# Mutations in a minibinder directed at a bacterial DUF4469 domain-containing protein

The target was a bacterial DUF4469 domain-containing protein.

Target sequence: MATLKTNIAEKQIALADRTGLATVPQLAAIHTGAGVHVATAEFTMPASVAAGDLIAICNVPCGARVLPQLSYIASEGVGTLQLTVGTQDAADAYSASLTVTAAGTYQLAKGSQAVSIKPMDSTTMLYAKVGGTPAVTAGKKLVFSIAYGIQ

Starting binder sequence: GVRRIAYAALRRRARELRRAGNYRALRRLRRVAYFVEYGPEGYEGYEEYEEDYYIAQNFRLIMRYLRRNPPLYSAARIARIFLNFLYNYFQ

The two are predicted to dock like this:
């Protein structure tokens, strides 16, 4: 099982490592204002992925609520694979398995009701978990558009 | 606008649940609708319905977002967002 990273997640992890903190609070403008925010994270497909691999998408700050109904995955035609969206502890919290096949937009499906409706207890990295029998094209991108709201 | 579409989606889901005889979900939906319109403080014992309160808060966040971003979403797309939301949480 490998942990892969979007462009945003890569920067967030590097910042956390550089500061020496186990968890780094997100310092984006969303801590200073209420509303719905959208993180747009790009992932460039490697030569292959395996079922069970994780793609770190982005941090969602403490107190925020992921809104799957406003969130999606866009494929440039990366090939075929299944993806759930969730946390490390609950891989499908924000989307049950999506079957990605053609280029296009894939609306996040229903996730775990017990988890998906609650605000985050702490700043938490979201992950997509690879499933199925992936057959992918290197260099093509997945774009994760994750909407989350702060009261 | 968005508010009218959102309340139409609530009424439609209520009719669907009633026709299906799903009175448990209908009761929950009506409680959530109350929280959406009036907030929780006027509802006796609202503290006991934490899940429904969270669902209502998320519904209101979606409404607020869509109202503030009207050029991005057609009426049909807005309706679909609310209907999908209500199908997800009231089955």
């Amino acid at each position: 099982m490998a942990t892969l990273k979007t462009n945003i997640a890569e920067k967030q992890i590097a910042l956390a490592d550089r500061t020496g903190l186990a968890t780094v609070p997100q310092l984006a403008a969303i801590h200073t204002g209420a509303g719905v925010h959208v993180a747009t994270a790009e992932f460039t497909m490697p030569a292959s992925v395996a079922a069970g691999d994780l793609i770190a998408i982005c941090n969602v700050p403490c107190g925020a609520r992921v809104l799957p109904q406003l969130s999606y995955i866009a494929s440039e035609g990366v090939g075929t694979l299944q993806l759930t969206v969730g946390t490390q502890d609950a891989a499908d919290a924000y989307s049950a398995s999506l079957t990605v096949t053609a280029a296009g937009t894939y609306q996040l499906a229903k996730g775990s009701q017990a988890v998906s409706i609650k605000p985050m207890d702490s700043t938490t990295m979201l992950y997509a978990k690879v499933g199925g029998t992936p057959a992918v094209t290197a260099g093509k991108k997945l774009v994760f558009s994750i909407a989350y709201g702060i009261q | 606008g968005v508010r009218r579409i959102a309340y139409a989606a609530l009424r439609r889901r209520a009719r669907e649940l009633r026709r299906a005889g799903n009175y448990r979900a209908l009761r929950r939906l009506r409680r959530v609708a109350y929280f959406v319109e009036y907030g929780p403080e006027g509802y006796e014992g609202y503290e006991e319905y934490e899940e429904d309160y969270y669902i209502a808060q998320n519904f209101r966040l979606i409404m607020r977002y869509l109202r503030r971003n009207p050029p991005l979403y057609s009426a049909a797309r807005i309706a679909r967002i609310f209907l999908n939301f209500l199908y997800n949480y009231f089955q």

All structures and changes in binding described here were predicted by computation, and none was verified experimentally.

## I62->R and Y89->E

Binder I62 lay against target L67 and L70, while binder Y89 hydrogen-bonded to target Q69 and contacted Q113 and I117. In the I62->R, Y89->E mutant, predicted recognition of the target was far poorer, and the starting design was retained. No reliable complex emerged, possibly because both mutations brought charge to largely nonpolar contacts.

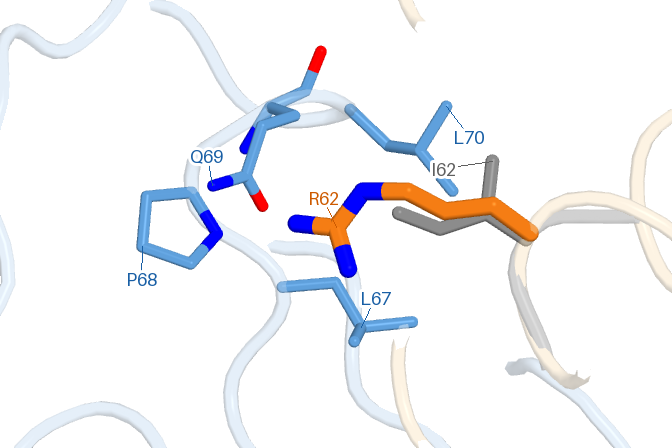
I62->R overlaid on the earlier pose near target L67 and L70, with the old side chain gray, the new one orange and target residues blue. Each close-up shows one of several predicted models, with close polar atoms joined by dashes; the text follows the consensus of the predictions, so the two can differ.

## N88->Q and Y89->H

Binder N88 contacted target K110 and bonded to it through the backbone, while Y89 spanned target Q69, Q113 and I117. Together, N88->Q and Y89->H weakened predicted binding and were discarded. Q88 gained a hydrogen bond to target Q69, but H89 only grazed the surface, suggesting that the smaller ring could not replace tyrosine.

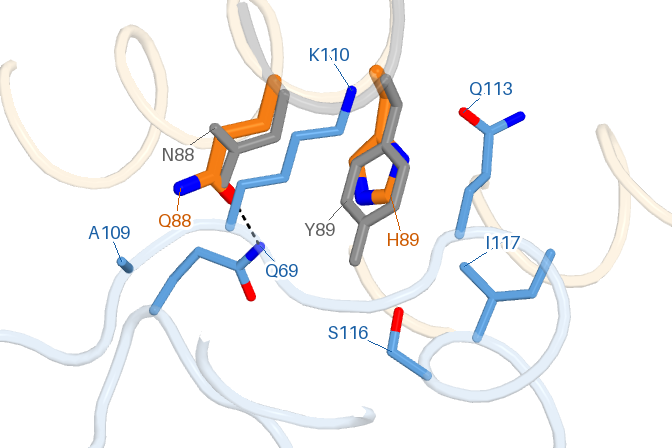
N88->Q and Y89->H beside target Q69, K110, Q113 and I117.

## L61->Q and N88->Y

Binder L61 rested on target G149 and Q151, and N88 on target K110. The predictions indicated that the L61->Q, N88->Y mutant may well bind less tightly than the starting design, which was kept. Both new side chains formed hydrogen bonds, although binder Q57 lost its bond to target R65. The added bonds perhaps failed to repay the cost of burying a polar glutamine.

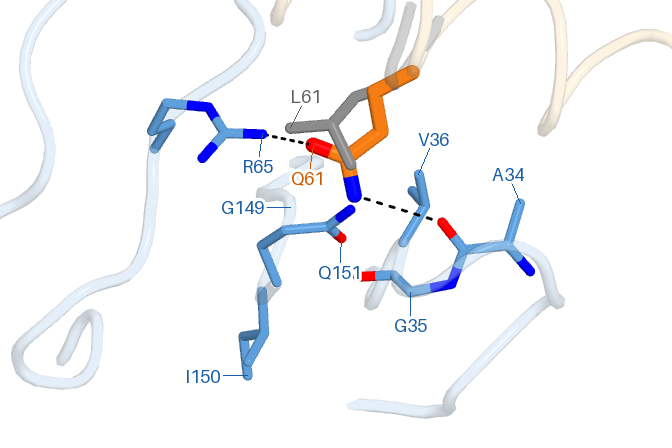
L61->Q among target A34, V36, R65 and G149.

## Q57->R and F59->M

Binder Q57 hydrogen-bonded to target R65, whereas F59 had no persistent contact. With Q57->R and F59->M introduced, the starting design remained by far the better predicted binder. The mutant could not be placed with confidence; repulsion between the new arginine and target R65 was a plausible cause.

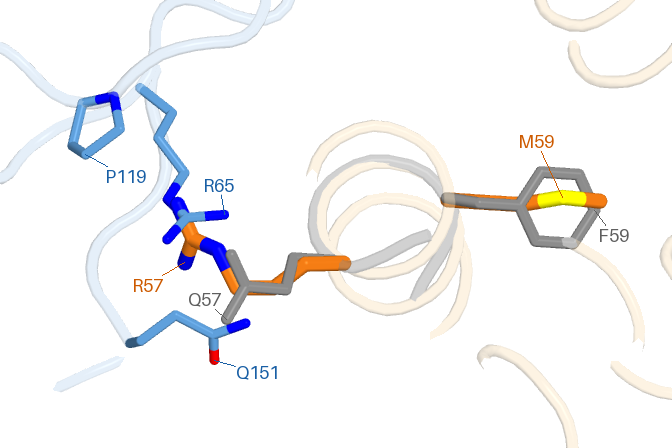
Q57->R and F59->M overlaid on the earlier pose near target R65, P119 and Q151.

## Q57->R and F85->L

Binder Q57 engaged target R65, and the ring of F85 lay against target Q69. After Q57->R and F85->L, the binder was predicted to hold the target far more loosely, and neither mutation was kept. Again no dependable pose was found. The shared arginine pointed to charge repulsion, although loss of the ring could also have contributed.

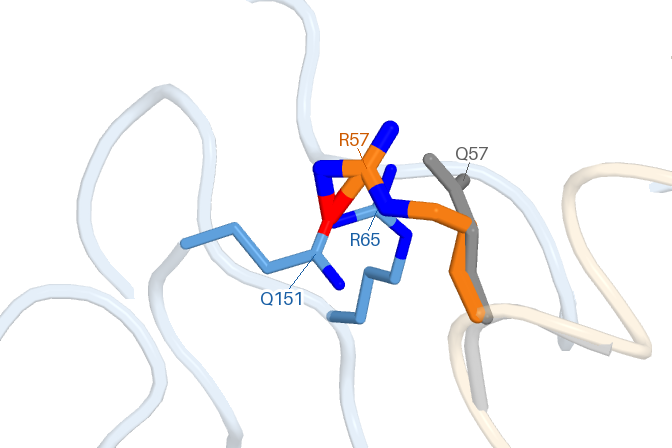
Q57->R beside target R65 and Q151.

## I62->S and I81->N

Binder I62 and I81 met target L70 from the third and fourth helices, with I62 also reaching target L67. Owing to I62->S and I81->N, the modelled complex weakened greatly, and the pair was rejected. The binder shifted, with N81 bonding to target Q69 and Q107 and N58 losing its bond to the target I117 backbone. Nonpolar packing around target L70 probably helped to position the helices.

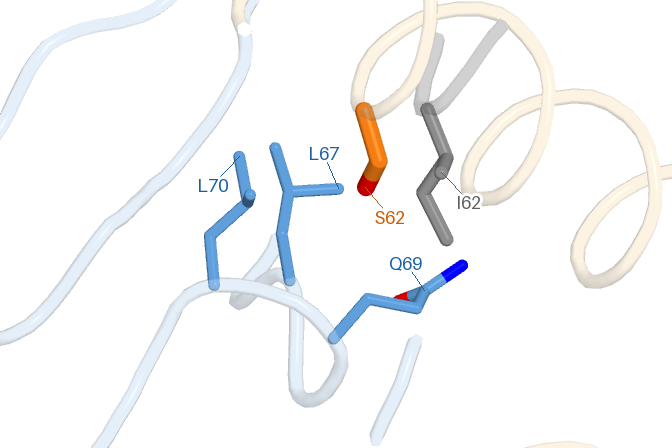
I62->S beside target L67, Q69 and L70.

## E51->H and N58->F

Binder E51 hydrogen-bonded to target Q113, and N58 to target R65 and the I117 backbone. In the E51->H, N58->F mutant, computed recognition was far poorer, so the starting design stood. No trustworthy structure was available to explain this, but phenylalanine is bulky and cannot reproduce the side-chain hydrogen bonds of asparagine.

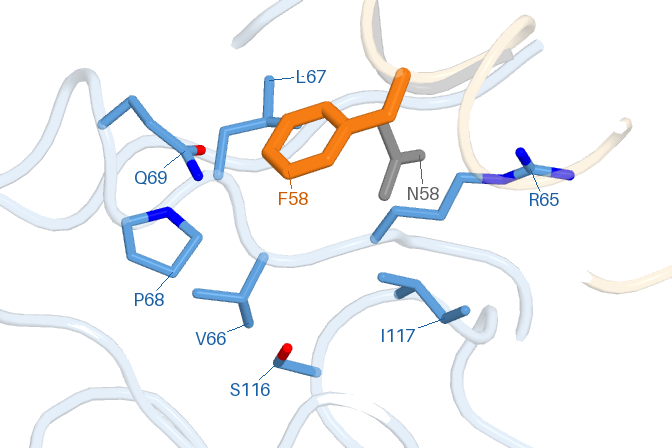
N58->F overlaid on the earlier pose near target R65, L67 and I117.

## L66->F and Q91->E

Binder L66 only brushed target L70, and the terminal Q91 scarcely reached target K110. L66->F and Q91->E strengthened predicted binding, and both were carried forward. F66 now packed against target L70, and E91 formed a salt bridge with target K110. The larger nonpolar surface, the complementary charge or both could have supplied the gain.

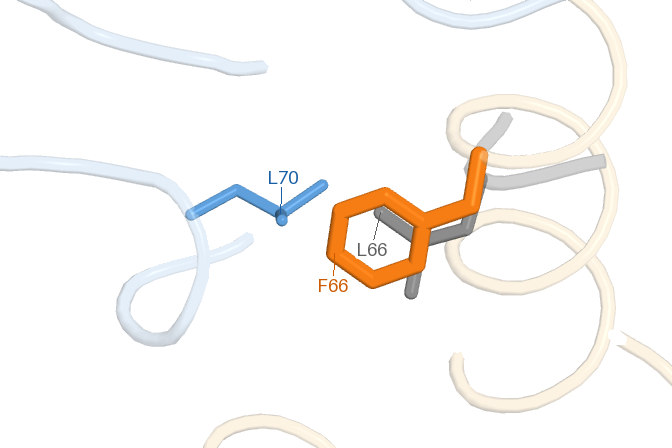
L66->F beside target L70.

## Y54->E

Binder Y54 lay across target R65, I117, K118 and P119. Taken alone, Y54->E gave a mutant expected to bind more tightly than the best design so far, and it was adopted. E54 formed a salt bridge with target R65 while retaining contact with I117 and K118, and binder N58 and L61 packed more extensively. A carboxylate apparently suited this basic patch better than an aromatic ring.

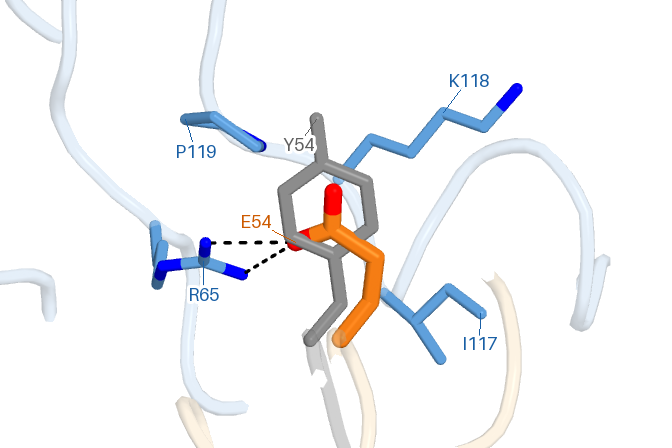
Y54->E among target R65, I117, K118 and P119.

## I62->A and R68->I

Binder I62 contacted target L67 and L70, while R68 skimmed target T32, G33 and A34. Against the I62->A, R68->I mutant, the best design so far was much the better predicted binder and was retained. A62 hardly reached the leucines, I68 made no lasting contact, and binder I81 lost target L70. Alanine probably left the hydrophobic patch underfilled.

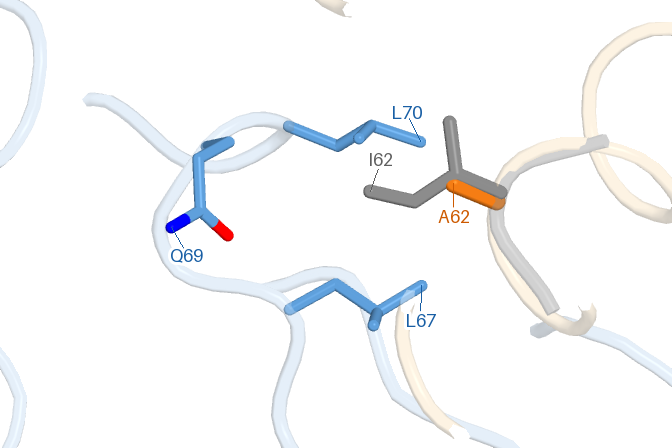
I62->A beside target L67, Q69 and L70.

## E51->V and R68->V

Binder E51 bonded to target Q113 and touched I117, whereas R68 made only glancing contacts. After E51->V and R68->V, the modelled binder held on more loosely, and both were dropped. V68 packed against target G33 and A34, and V51 still met target I117 but could not bond to Q113. That loss may have outweighed the added packing.

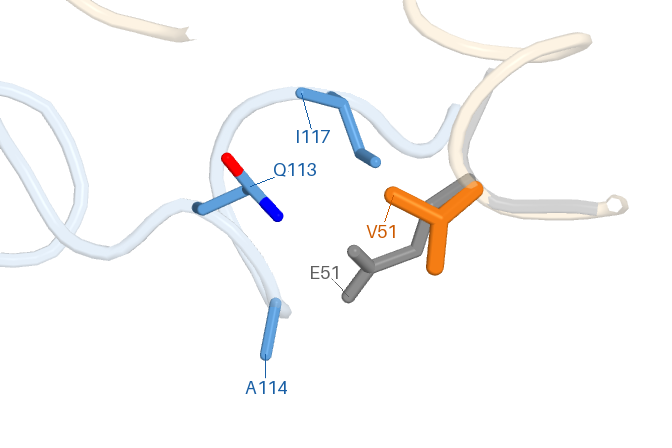
E51->V near target Q113, A114 and I117.

## E54->W and L61->N

Binder E54 paired with target R65, and L61 nestled among target V36, R65, L67, G149 and Q151. Owing to E54->W and L61->N, the predicted complex weakened markedly, and the mutant was set aside. The salt bridge disappeared, N61 retained only target L67, and binder N58 lost its hydrogen bonds. Lost charge pairing and lost packing probably both mattered.

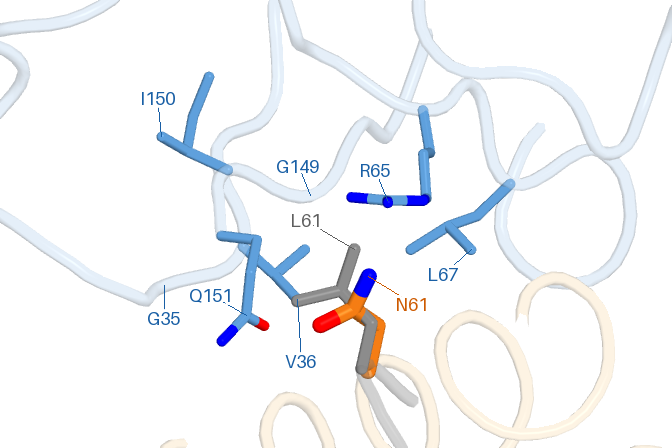
L61->N among target V36, R65, L67, G149 and Q151.

## R68->F and Y89->F

Binder R68 lay at the margin near target A34, while Y89 hydrogen-bonded to target Q69. In the R68->F, Y89->F mutant, predicted recognition was poorer, and neither mutation was retained. F68 rested on target A34, and F89 preserved the packing against target Q113 and I117 without the bond to Q69. This suggested a role for the tyrosine hydroxyl, although its removal was not tested alone.

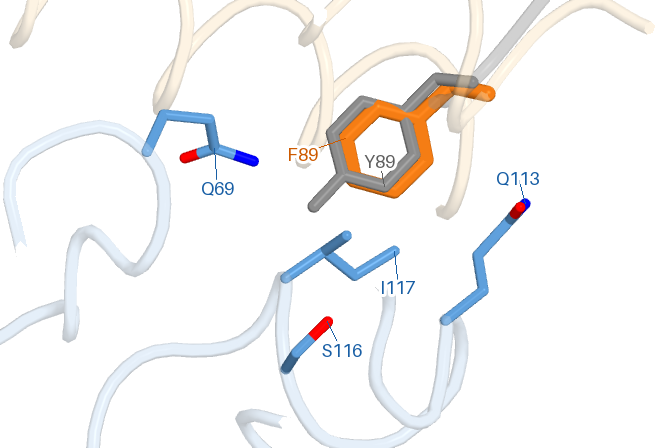
Y89->F beside target Q69, Q113 and I117.

## I62->L

Binder I62 sat against target L67 and L70. I62->L weakened predicted binding, so isoleucine stayed. L62 contacted only target L70, and binder E54 lost its packing against target K118. Because the two isomers share size and nonpolar character, side-chain shape appeared to matter here.

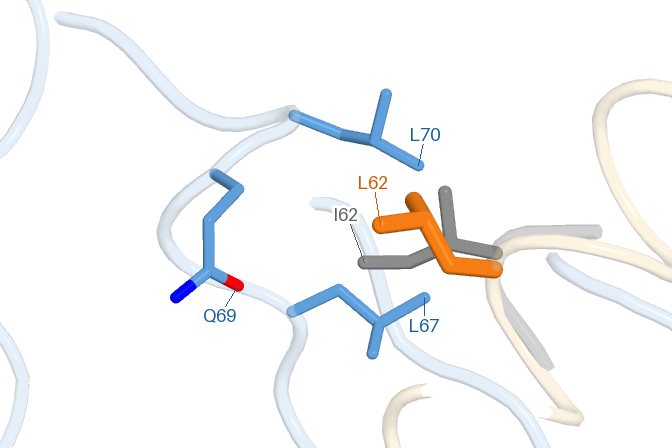
I62->L beside target L67, Q69 and L70.

## R64->Q and R68->K

Binder R64 lightly touched target A34, I150 and Q151, and R68 the target stretch from T32 to A34. By prediction, the R64->Q, R68->K mutant may well bind about as tightly as the best design so far, which it did not replace. Both new side chains remained marginal to the interface, which probably explained the tolerance.

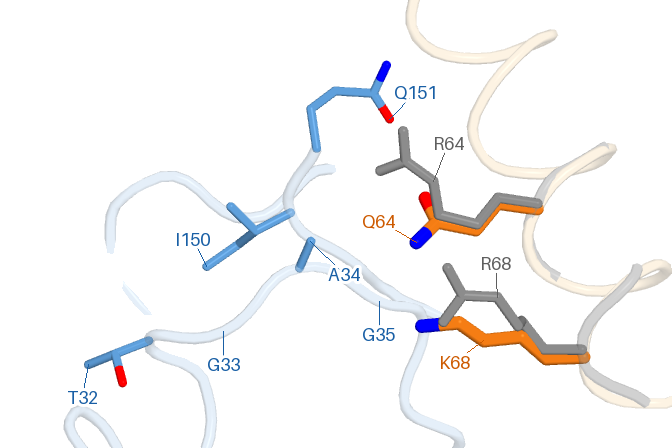
R64->Q and R68->K near target A34, G35 and Q151.

## Y53->R and E54->D

Binder Y53 had no stable target contact, while E54 paired with target R65 and lay against I117 and K118. With Y53->R and E54->D, the best design so far was outperformed in predicted binding, and both were carried forward. D54 formed salt bridges with target R65 and K118, binder E50 also paired with K118, and binder Q57 bonded to target Q151, although binder N58 and I62 lost some contacts. The shorter acid may have fitted the basic patch better, but an indirect effect of R53, which made no steady contact, could not be excluded.

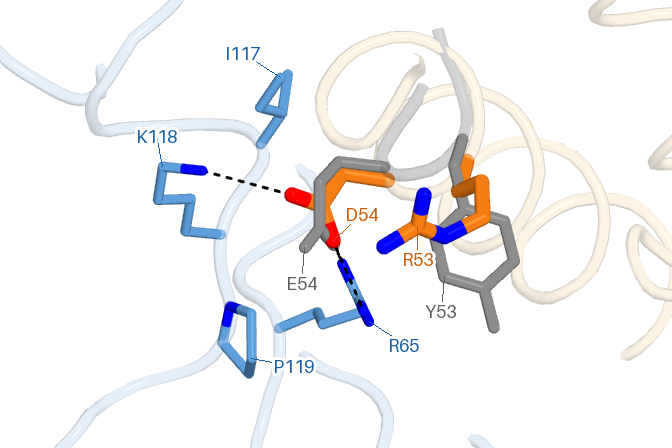
E54->D and Y53->R near target R65, I117 and K118.

## D54->I and F85->I

Binder D54 bridged target R65 and K118, and F85 covered target Q69. After D54->I and F85->I, the binder was expected to hold on far more loosely, and the pair was rejected. Its placement was uncertain, but isoleucine cannot form salt bridges, and removing the ring may have added to the cost.

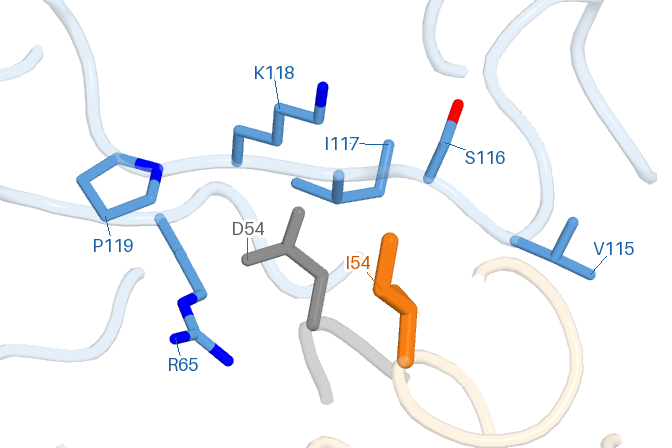
D54->I near target R65, I117 and K118.

## Q57->R and I62->V

Binder Q57 contacted target R65 and bonded to Q151, while I62 rested on target L70. Owing to Q57->R and I62->V, the computed complex weakened severely, and neither was kept. As with every mutant carrying R57, no reliable arrangement emerged. Repulsion from target R65 remained plausible, perhaps compounded by the smaller valine.

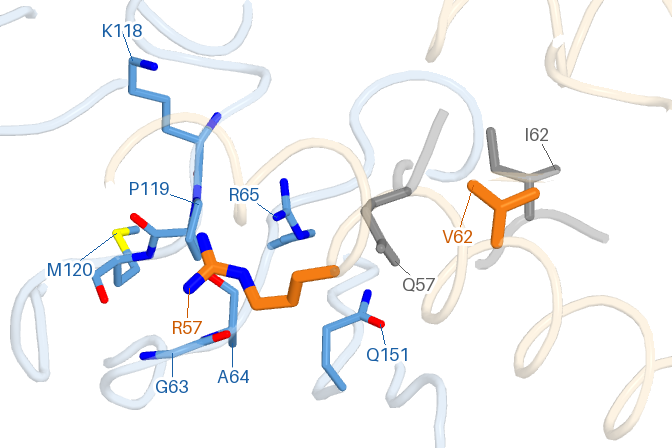
I62->V and Q57->R overlaid on the earlier pose, with target R65, K118 and Q151.

## The design carrying Y53->R, Y54->D, L66->F and Q91->E

The best design overall combined these four mutations. It was predicted to bind far better than the starting design, and its interface was modelled with confidence.

Final binder sequence: GVRRIAYAALRRRARELRRAGNYRALRRLRRVAYFVEYGPEGYEGYEEYEEDRDIAQNFRLIMRYFRRNPPLYSAARIARIFLNFLYNYFE

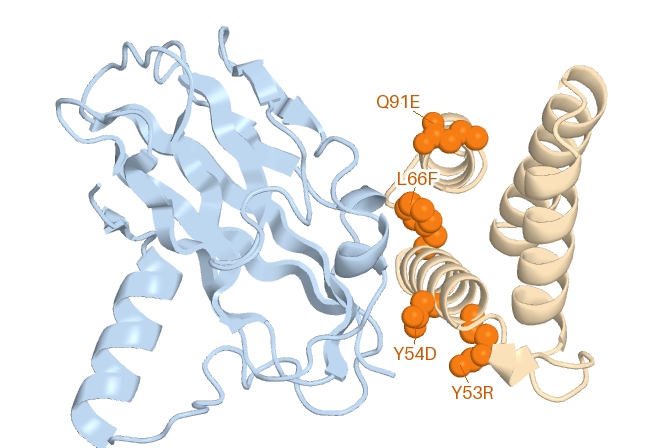
The whole final complex, with the target pale blue, the binder pale orange and side chains that differ from the start as orange spheres.

The predictions favored a nonpolar center on the binder's third and fourth helices. Leucine at binder position 61 filled the site around target V36, L67 and G149, while isoleucines at 62 and 81 and aromatic rings at 65 and 66 gathered around target L70. Binder I55 and F85 extended the packing to target I117 and Q69, respectively.

Around this center, the predictions favored acids facing the target's basic residues: binder position 54 near target R65 and K118, position 50 near K118, and position 91 near K110. They also favored keeping the hydrogen bonds from binder E51, Q57, N58 and Y89 to target Q113, Q151, the I117 backbone and Q69, respectively.

The changes to avoid were arginine at binder position 57, polar residues at 61 or 81, loss of the acid at 54, and replacement of I62 or Y89. Most of these inferences rested on paired mutations, since only Y54->E and I62->L were examined alone. Binder positions 64 and 68 tolerated polar substitutions, but no mutant with a hydrophobic residue at 68 improved predicted binding.